The starting design is a 65-residue minibinder that lays two helices against a mostly helical surface of its target, a Crp/Fnr family transcriptional regulator from Pseudomonadota.

Target sequence: MPHWLNDTLAAQLKRDPWFGQVSPDFSRALLEMGTLRAMQPGEHLFFRGDAADGLYAVLTGAIRISGVTDAGKEAVLALVEPTTWFGEIAVFDRLPRTHDAVADGPTRVLHVPQQPLHERLLQHPDGWRELGVLMALKLRLSFINLEDMALLPAEARLVRRLLWLVAGMMRGASEGGCVLPISQSELGSMLSLSRQTTNQILMDLQQRGVLRLAYGRIEVLDRSGLEAAARLTPAELRILQRWGADEPQA

Starting binder: LRKLSDREIAFVYYLKGYIERLVNFFRRAIEEDGMDTPDFRAVLALVEEAQRQINELKRIYVDSQ

This is the structural model for those sequences.
Amino acid sequence: MPHWLNDTLAAQLKRDPWFGQVSPDFSRALLEMGTLRAMQPGEHLFFRGDAADGLYAVLTGAIRISGVTDAGKEAVLALVEPTTWFGEIAVFDRLPRTHDAVADGPTRVLHVPQQPLHERLLQHPDGWRELGVLMALKLRLSFINLEDMALLPAEARLVRRLLWLVAGMMRGASEGGCVLPISQSELGSMLSLSRQTTNQILMDLQQRGVLRLAYGRIEVLDRSGLEAAARLTPAELRILQRWGADEPQA
Amino acid sequence: LRKLSDREIAFVYYLKGYIERLVNFFRRAIEEDGMDTPDFRAVLALVEEAQRQINELKRIYVDSQ
């Protein structure tokens, strides 16, 4: 096992809905090929157009993924939180990165380099299926998010986004995993909500005791209250719970 | 129909591009690279369904403007 892997990180990785279910041989290979990278806030992991350099997982902190619209404007497309594996598209097709990836605060990532990973996949092609499962999970979550953007009122969209962030933080190594290191401005930007609308929704939730607002942070005090406000279908709740590893295996 | 912001439109194009790259990869893997297995065909079917869904959402919410 690699020297950087401690019991806390091992437990965190085992709770991940994807990594915890891949074959023992593939998961061990990923960890053995991987190196830990500490990043300062604002440090770029990669730029759009960079050659593919491998697969990543966020272990602590967060990575901001951004792109450019058809109108030429920068848009934040995702906040990648612990524990989330990403960068697999360039492992599949070896094309350049399509988005910028930037540390959103102090961040640690696991980097699995492209060349050793591809050599492993050549020798053990069943690893492509394991990466396909990661992709399938991320697609399902992305369609839920897209339908939320198109169909739900602003309050429900905001609450659902908070739930996904909380679920990601609960999978992380972070103590007190209900404190979200996100500003109200950043949250509103991700949801295409005005600052005033975002604040009104968050203040209402705070008044109801569901969360507490602080500068640059949102603390979730009542996860069940947040879930109730999200208007989740039973199917969506099961997906959210599997992502957050809230329901242990029997 | 709610009008999508530039940011929301960018997310639709991001997801569409991601799916297109996956469809291309699994088709080539099956057709050209000797990976025609039940598992690969199952993943390809999933990604092709995702492609149909994102193209429909784009038609409804992006192309209708």
């Amino acid at each position: 096992m690699p020297h950087w892997l401690n019991d806390t990180l091992a437990a965190q990785l085992k709770r991940d809905p994807w990594f915890g279910q891949v074959s023992p041989d593939f998961s061990r290979a990923l960890l053995e090929m991987g190196t830990l990278r500490a990043m300062q806030p604002g440090e770029h992991l990669f730029f759009r157009g960079d050659a593919a350099d491998g697969l990543y997982a966020v272990l602590t902190g967060a990575i901001r993924i951004s792109g450019v619209t058809d109108a030429g404007k920068e848009a934040v497309l995702a906040l990648v939180e612990p524990t989330t594996w990403f960068g697999e598209i360039a492992v599949f097709d070896r094309l350049p990165r399509t988005h910028d990836a930037v540390a959103d605060g102090p961040t640690r990532v696991l980097h699995v380099p492209q060349q050793p990973l591809h050599e492993r996949l050549l020798q053990h092609p069943d690893g492509w299926r394991e990466l396909g499962v990661l992709m399938a999970l991320k697609l399902r979550l992305s369609f839920i998010n897209l339908e939320d953007m198109a169909l739900l009122p602003a309050e429900a969209r905001l609450v659902r986004r908070l739930l996904w962030l909380v679920a990601g933080m609960m999978r992380g190594a972070s103590e007190g995993g209900c404190v979200l290191p996100i500003s109200q401005s950043e949250l509103g930007s991700m949801l295409s909500l005005s600052r005033q609308t975002t604040n009104q929704i968050l203040m209402d939730l705070q008044q109801r005791g569901v969360l507490r607002l602080a500068y640059g942070r949102i603390e979730v005090l009542d996860r069940s209250g947040l879930e109730a406000a999200a208007r989740l279908t039973p199917a969506e709740l099961r997906i959210l719970q599997r992502w957050g590893a809230d329901e242990p295996q029997a | 129909l709610r009008k999508l912001s530039d940011r929301e439109i960018a997310f639709v194009y991001y997801l569409k591009g991601y799916i297109e790259r996956l469809v291309n990869f699994f088709r080539r893997a099956i057709e050209e690279d000797g990976m025609d297995t039940p598992d690969f065909r199952a993943v390809l079917a999933l990604v092709e369904e995702a492609q149909r869904q994102i193209n429909e959402l784009k038609r409804i919410y992006v192309d209708s403007q």

Helix 1 of the binder sets aromatic and aliphatic side chains against target residues including I89, F92, L139 and L146. It also forms salt bridges from E8 to target R157 and from R21 to target D93. Helix 2 runs alongside, from target W128 to A150.

Every structure and effect on binding here comes from computation, not experiment. Each round makes one mutation in the baseline, the best binder so far.

Q: Y14, in helix 1, rests against target L77 and H99. Would Y14F be a step backward?

A: No, the prediction is more like standing still. Phenylalanine keeps both contacts, suggesting that the hydroxyl adds little. The baseline keeps Y14.

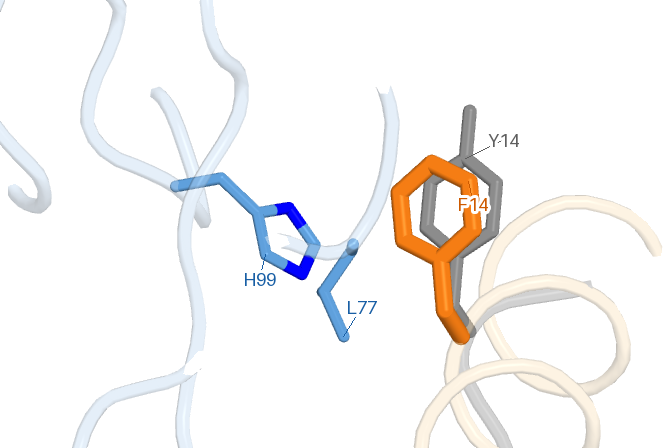
Y14F, with the old side chain gray, the new one orange, and target L77 and H99 blue. Only one of the repeated predictions is pictured each time, with dashes for its possible hydrogen bonds; some don't hold up in repeat predictions, and the text doesn't count them.

Q: D6, early in helix 1, has no consistent contact with the target. Is D6E likely to harm binding?

A: No, it is predicted to be neutral. The longer acid only grazes target T69 and A71, probably too lightly to matter. D6 stays.

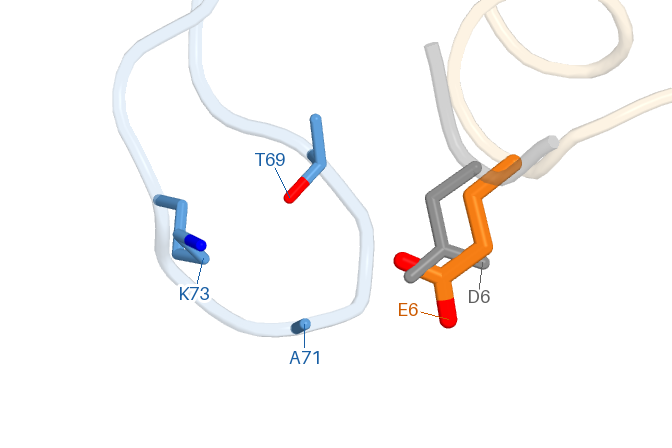
D6E beside target T69, A71 and K73.

Q: Neighboring R7 brushes target A75, V76, S189 and S192. Does the R7S variant bind more tightly than the baseline?

A: No, about as tightly, by prediction. Serine still skims A75 and S192, and the other light contacts appear dispensable. R7 stays.

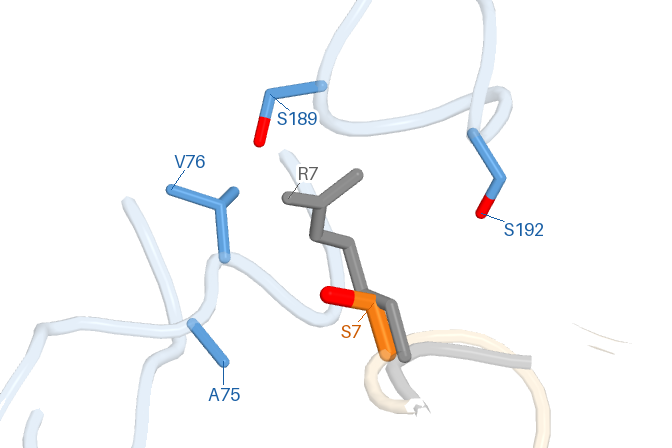
R7S beside target A75, V76, S189 and S192.

Q: F25, late in helix 1, lies against target F92 and W128. Is binding impaired by F25I?

A: Yes, predicted binding is impaired, so F25 remains. Isoleucine may suit these aromatic neighbors less well than a ring, but this variant cannot be placed reliably on the target, leaving the cause uncertain.

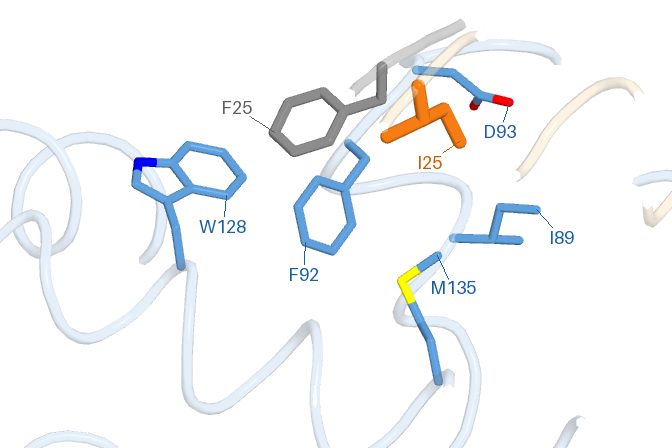
F25I with target residues including F92 and W128.

Q: L22, in helix 1, meets a hydrophobic patch of target I89, F92 and M135. Please excuse the basic question, but what does L22F do to affinity?

A: It leaves computed affinity about where it is. The ring touches the same partners, so the patch seems to accept either side chain. Binder R7 gains a hydrogen bond to the backbone of target V76, and R21 leans on target D93, without evident benefit. L22 stays.

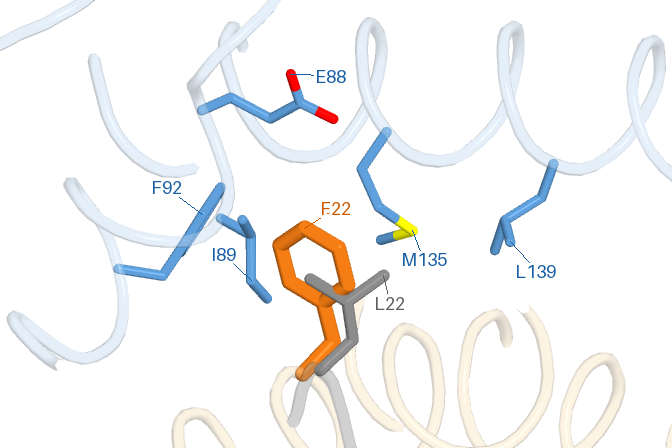
L22F with target residues including I89, F92 and M135.

Q: F40, in helix 2, sits against target W128. Would F40M set the binder back?

A: No, it holds its ground in the prediction. M40 makes no lasting target contact, but binder M35 now meets W128 and may compensate. The baseline keeps F40.

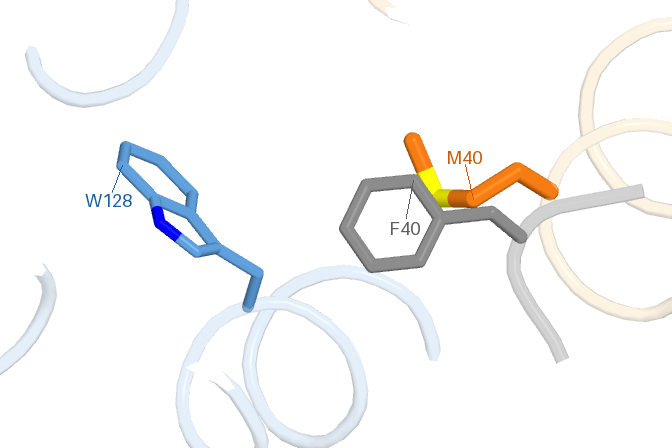
F40M beside target W128.

Q: L57, farther along helix 2, contacts target F143 and L146. Is L57Y likely to be harmful?

A: No, it is predicted to be highly beneficial, and it enters the baseline. Tyrosine trades F143 for target A150, stays against L146 and hydrogen-bonds to that residue's backbone. Binder F11 also gains contact with target S142. The likely advantage is a side chain that both covers nonpolar surface and anchors itself with a hydrogen bond.

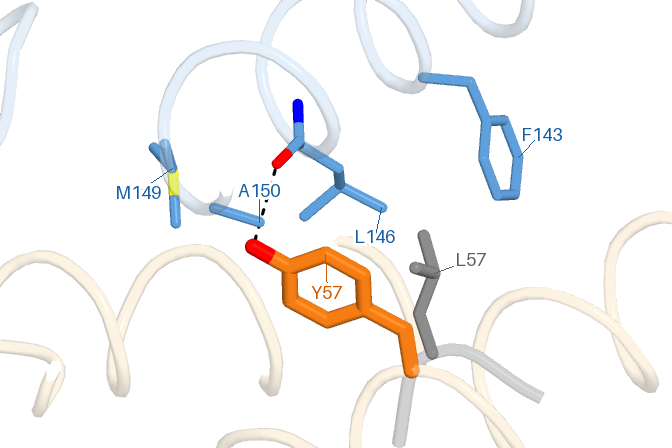
L57Y beside target F143, L146, M149 and A150.

Q: Y18, midway along helix 1, hydrogen-bonds to target E88 and presses against I89 and L139. Does the Y18E variant bind more tightly than the baseline?

A: No, far less tightly in the model, so Y18 stays. Glutamate retains only I89, and binder F11 loses target S142. Removing the ring and hydrogen bond while putting a negative charge near E88 probably explains the drop.

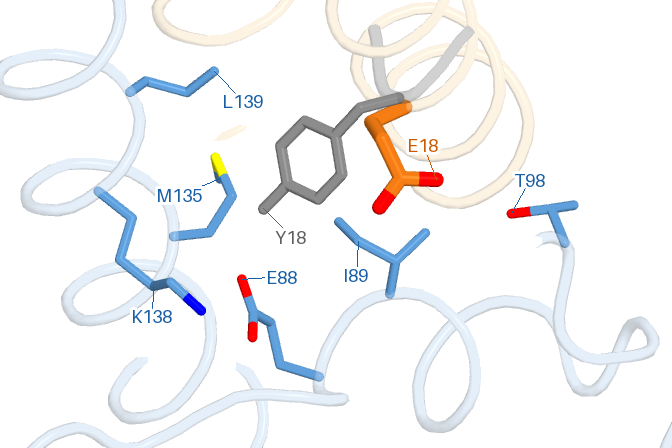
Y18E with target residues including E88, I89 and L139.

Q: E8, in helix 1, pairs with target R157 and touches M149 and S192. Is binding impaired by E8T?

A: Yes, modelled binding is impaired, and E8 remains. Threonine keeps only M149. Elsewhere, binder L15 loses target L146, while binder L46 gains target A136. The missing salt bridge is the likeliest cost, since a short, neutral side chain cannot replace it.

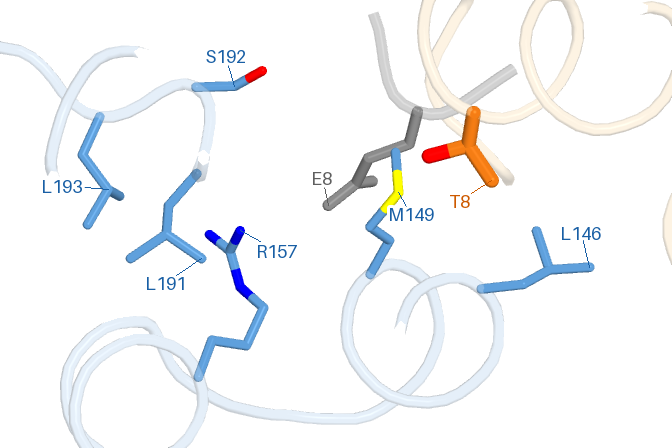
E8T with target residues including M149, R157 and S192.

Q: R21, in helix 1, lies along target I89 and pairs with D93. What does R21Y do to affinity?

A: It sharply reduces predicted affinity, so R21 stays. Tyrosine exchanges both partners for target L95, and binder L22 also loses I89. A nonpolar contact seems a poor substitute for the charge pair and its surrounding packing.

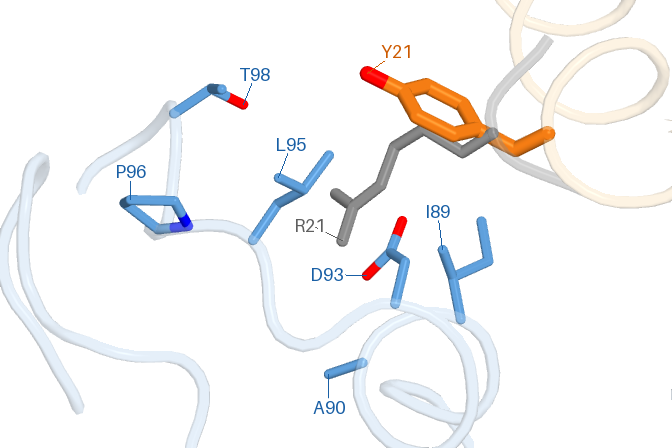
R21Y with target residues including I89, D93 and L95.

Q: With Y57 in the baseline, D6 still lacks a regular target partner. Would D6E be a step backward now?

A: No, the computed result is again a standstill. Glutamate only brushes target A71 and K73, forming no salt bridge with the lysine, which may be why D6 serves equally well and stays.

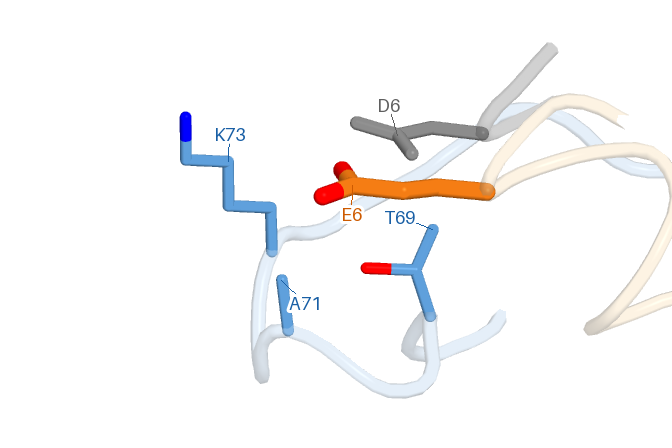
D6E near target T69, A71 and K73.

Q: R21 still holds target I89 and D93. Is R21W likely to harm binding?

A: Yes, it is predicted to be very harmful and is not kept. Tryptophan touches target F92 and D93 but has no charge to offer the acid. Binder R7 gains a hydrogen bond to target S189, while L22 again loses target I89. As with tyrosine, bulk apparently cannot do arginine's job.

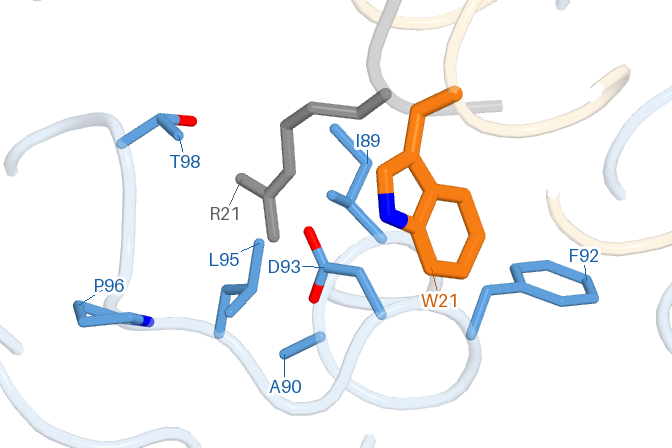
R21W with target residues including I89, F92 and D93.

Q: Q53, in helix 2, rests on target F143. Does the Q53W variant hold the target more tightly than the baseline does?

A: No, less tightly by prediction, so Q53 remains. Tryptophan keeps F143 and adds target L146 and E147, while binder F11 loses target S142. These contacts do not clearly explain the decline.

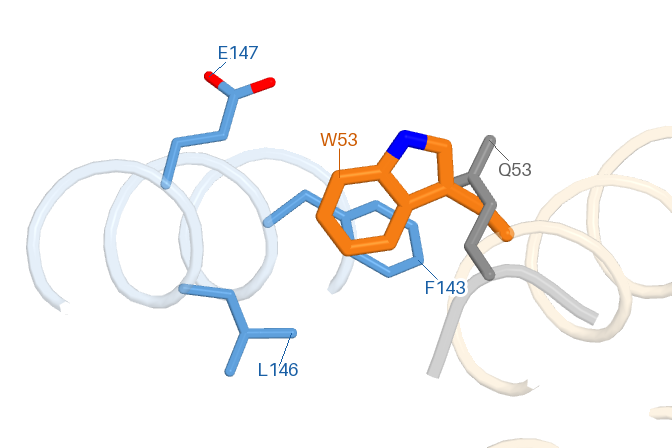
Q53W beside target F143, L146 and E147.

Q: L15, in helix 1, now nestles against target S142, F143 and L146. Does L15Y impair binding?

A: Yes, predicted binding is badly impaired, and the mutation is dropped. Tyrosine keeps S142 and L146 and hydrogen-bonds to target N145, but loses F143. Binder F11 swaps target S142 and L146 for L77, and F25 loses target D93. The large ring probably crowds this site and disturbs its neighbors.

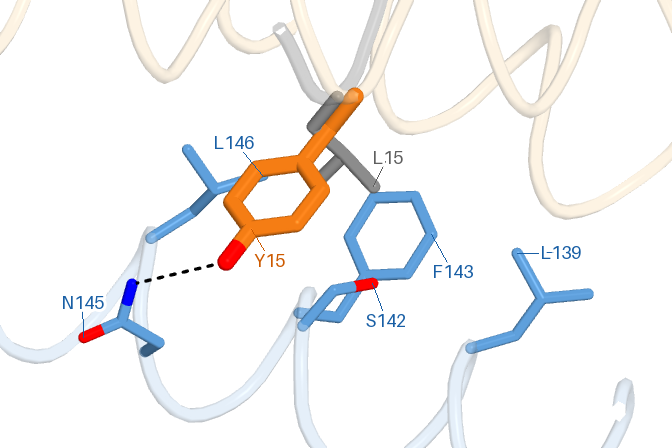
L15Y with target residues including S142, F143, N145 and L146.

Q: This round starts from the same L15, against target S142, F143 and L146. Forgive the simple question, but what does L15V do to affinity?

A: It raises predicted affinity, and V15 joins the baseline. Valine keeps S142 and L146 and gives up F143. Binder D6 and Y14 gain target T69 and I65 respectively, and R7 hydrogen-bonds to target S189, although F11 loses S142. Since tyrosine also gives up F143, size may be the difference: a smaller residue could let helix 1 settle more comfortably.

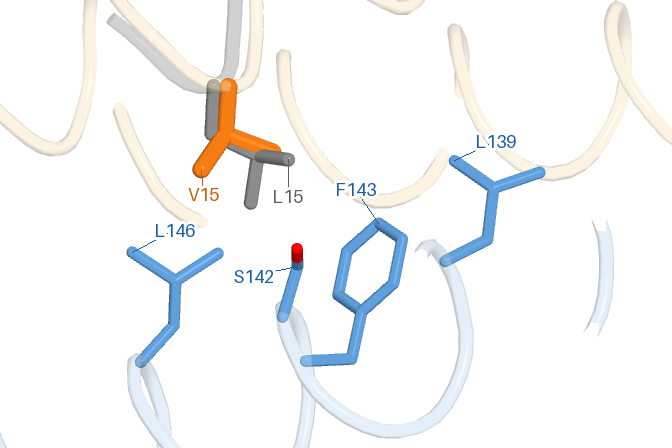
L15V beside target L139, S142, F143 and L146.

Q: In this baseline, R21 retains target I89 and its salt bridge to D93. Would R21K be a step backward?

A: Yes, modelled binding worsens, so R21 stays. Lysine keeps I89 but loses the bridge despite its positive charge. Binder F25 and F40 gain target W128 and D39 gains target R129, while Y14 loses target I65 and F25 loses D93. Arginine's reach and broad charged tip seem to matter as well as its charge.

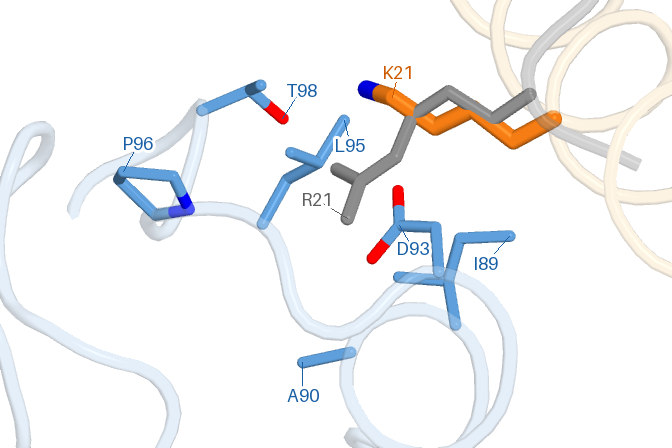
R21K with target residues including I89 and D93.

Q: V43, in helix 2, touches target M135. Is V43M likely to be harmful?

A: No, it is expected to be beneficial, and it is carried forward. Methionine keeps M135 and reaches target G132, plausibly filling space left by glycine's lack of a side chain. Binder R21 also gains a hydrogen bond to the backbone of target P96, while D39 and F40 pick up target R129 and W128 respectively.

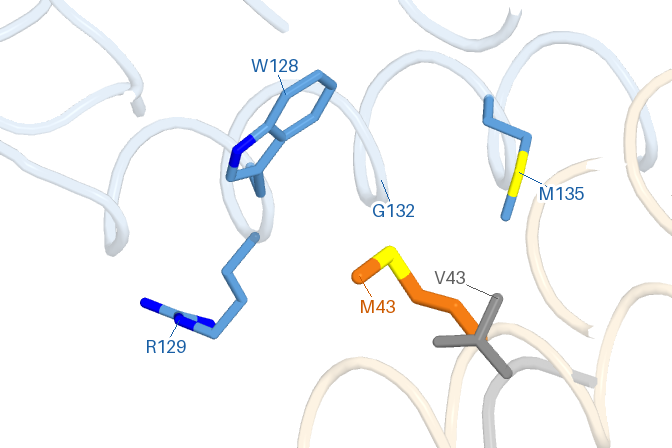
V43M beside target W128, R129, G132 and M135.

The best design in the series carries L15V+V43M+L57Y. It is predicted to bind far better than the start, and its interface is modelled with confidence.

Final binder: LRKLSDREIAFVYYVKGYIERLVNFFRRAIEEDGMDTPDFRAMLALVEEAQRQINEYKRIYVDSQ

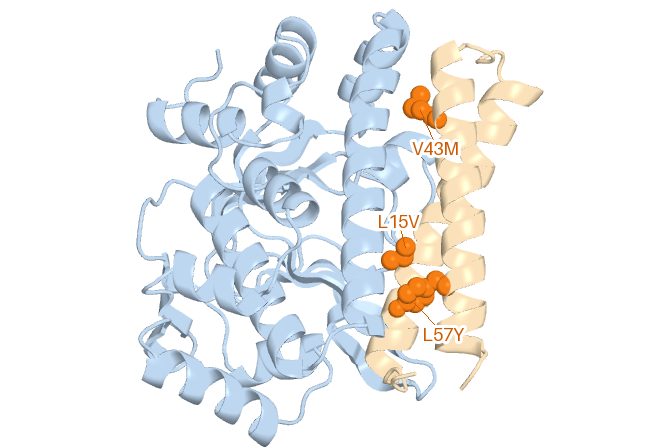
The final complex, with the target pale blue, the binder pale orange and the side chains of L15V+V43M+L57Y as orange spheres.

For this target, the predictions favor a hydrophobic face secured by specific polar contacts. On helix 1, that means glutamate at 8 for target R157, tyrosine at 18 for target E88 and its nonpolar neighbors, and arginine at 21 for target D93. Compact valine does best at 15, and phenylalanine is preferred to isoleucine at 25, though the reason is uncertain. On helix 2, they favor a long, flexible methionine at 43, over target G132 and M135, and a tyrosine at 57 that bonds to the backbone of target L146.

Binder positions 6, 7, 14, 22 and 40 tolerate the substitutions tried. The predictions argue against large rings at 15, 21 or 53, an acid at 18, and giving up either salt bridge, even through a change as mild as arginine to lysine.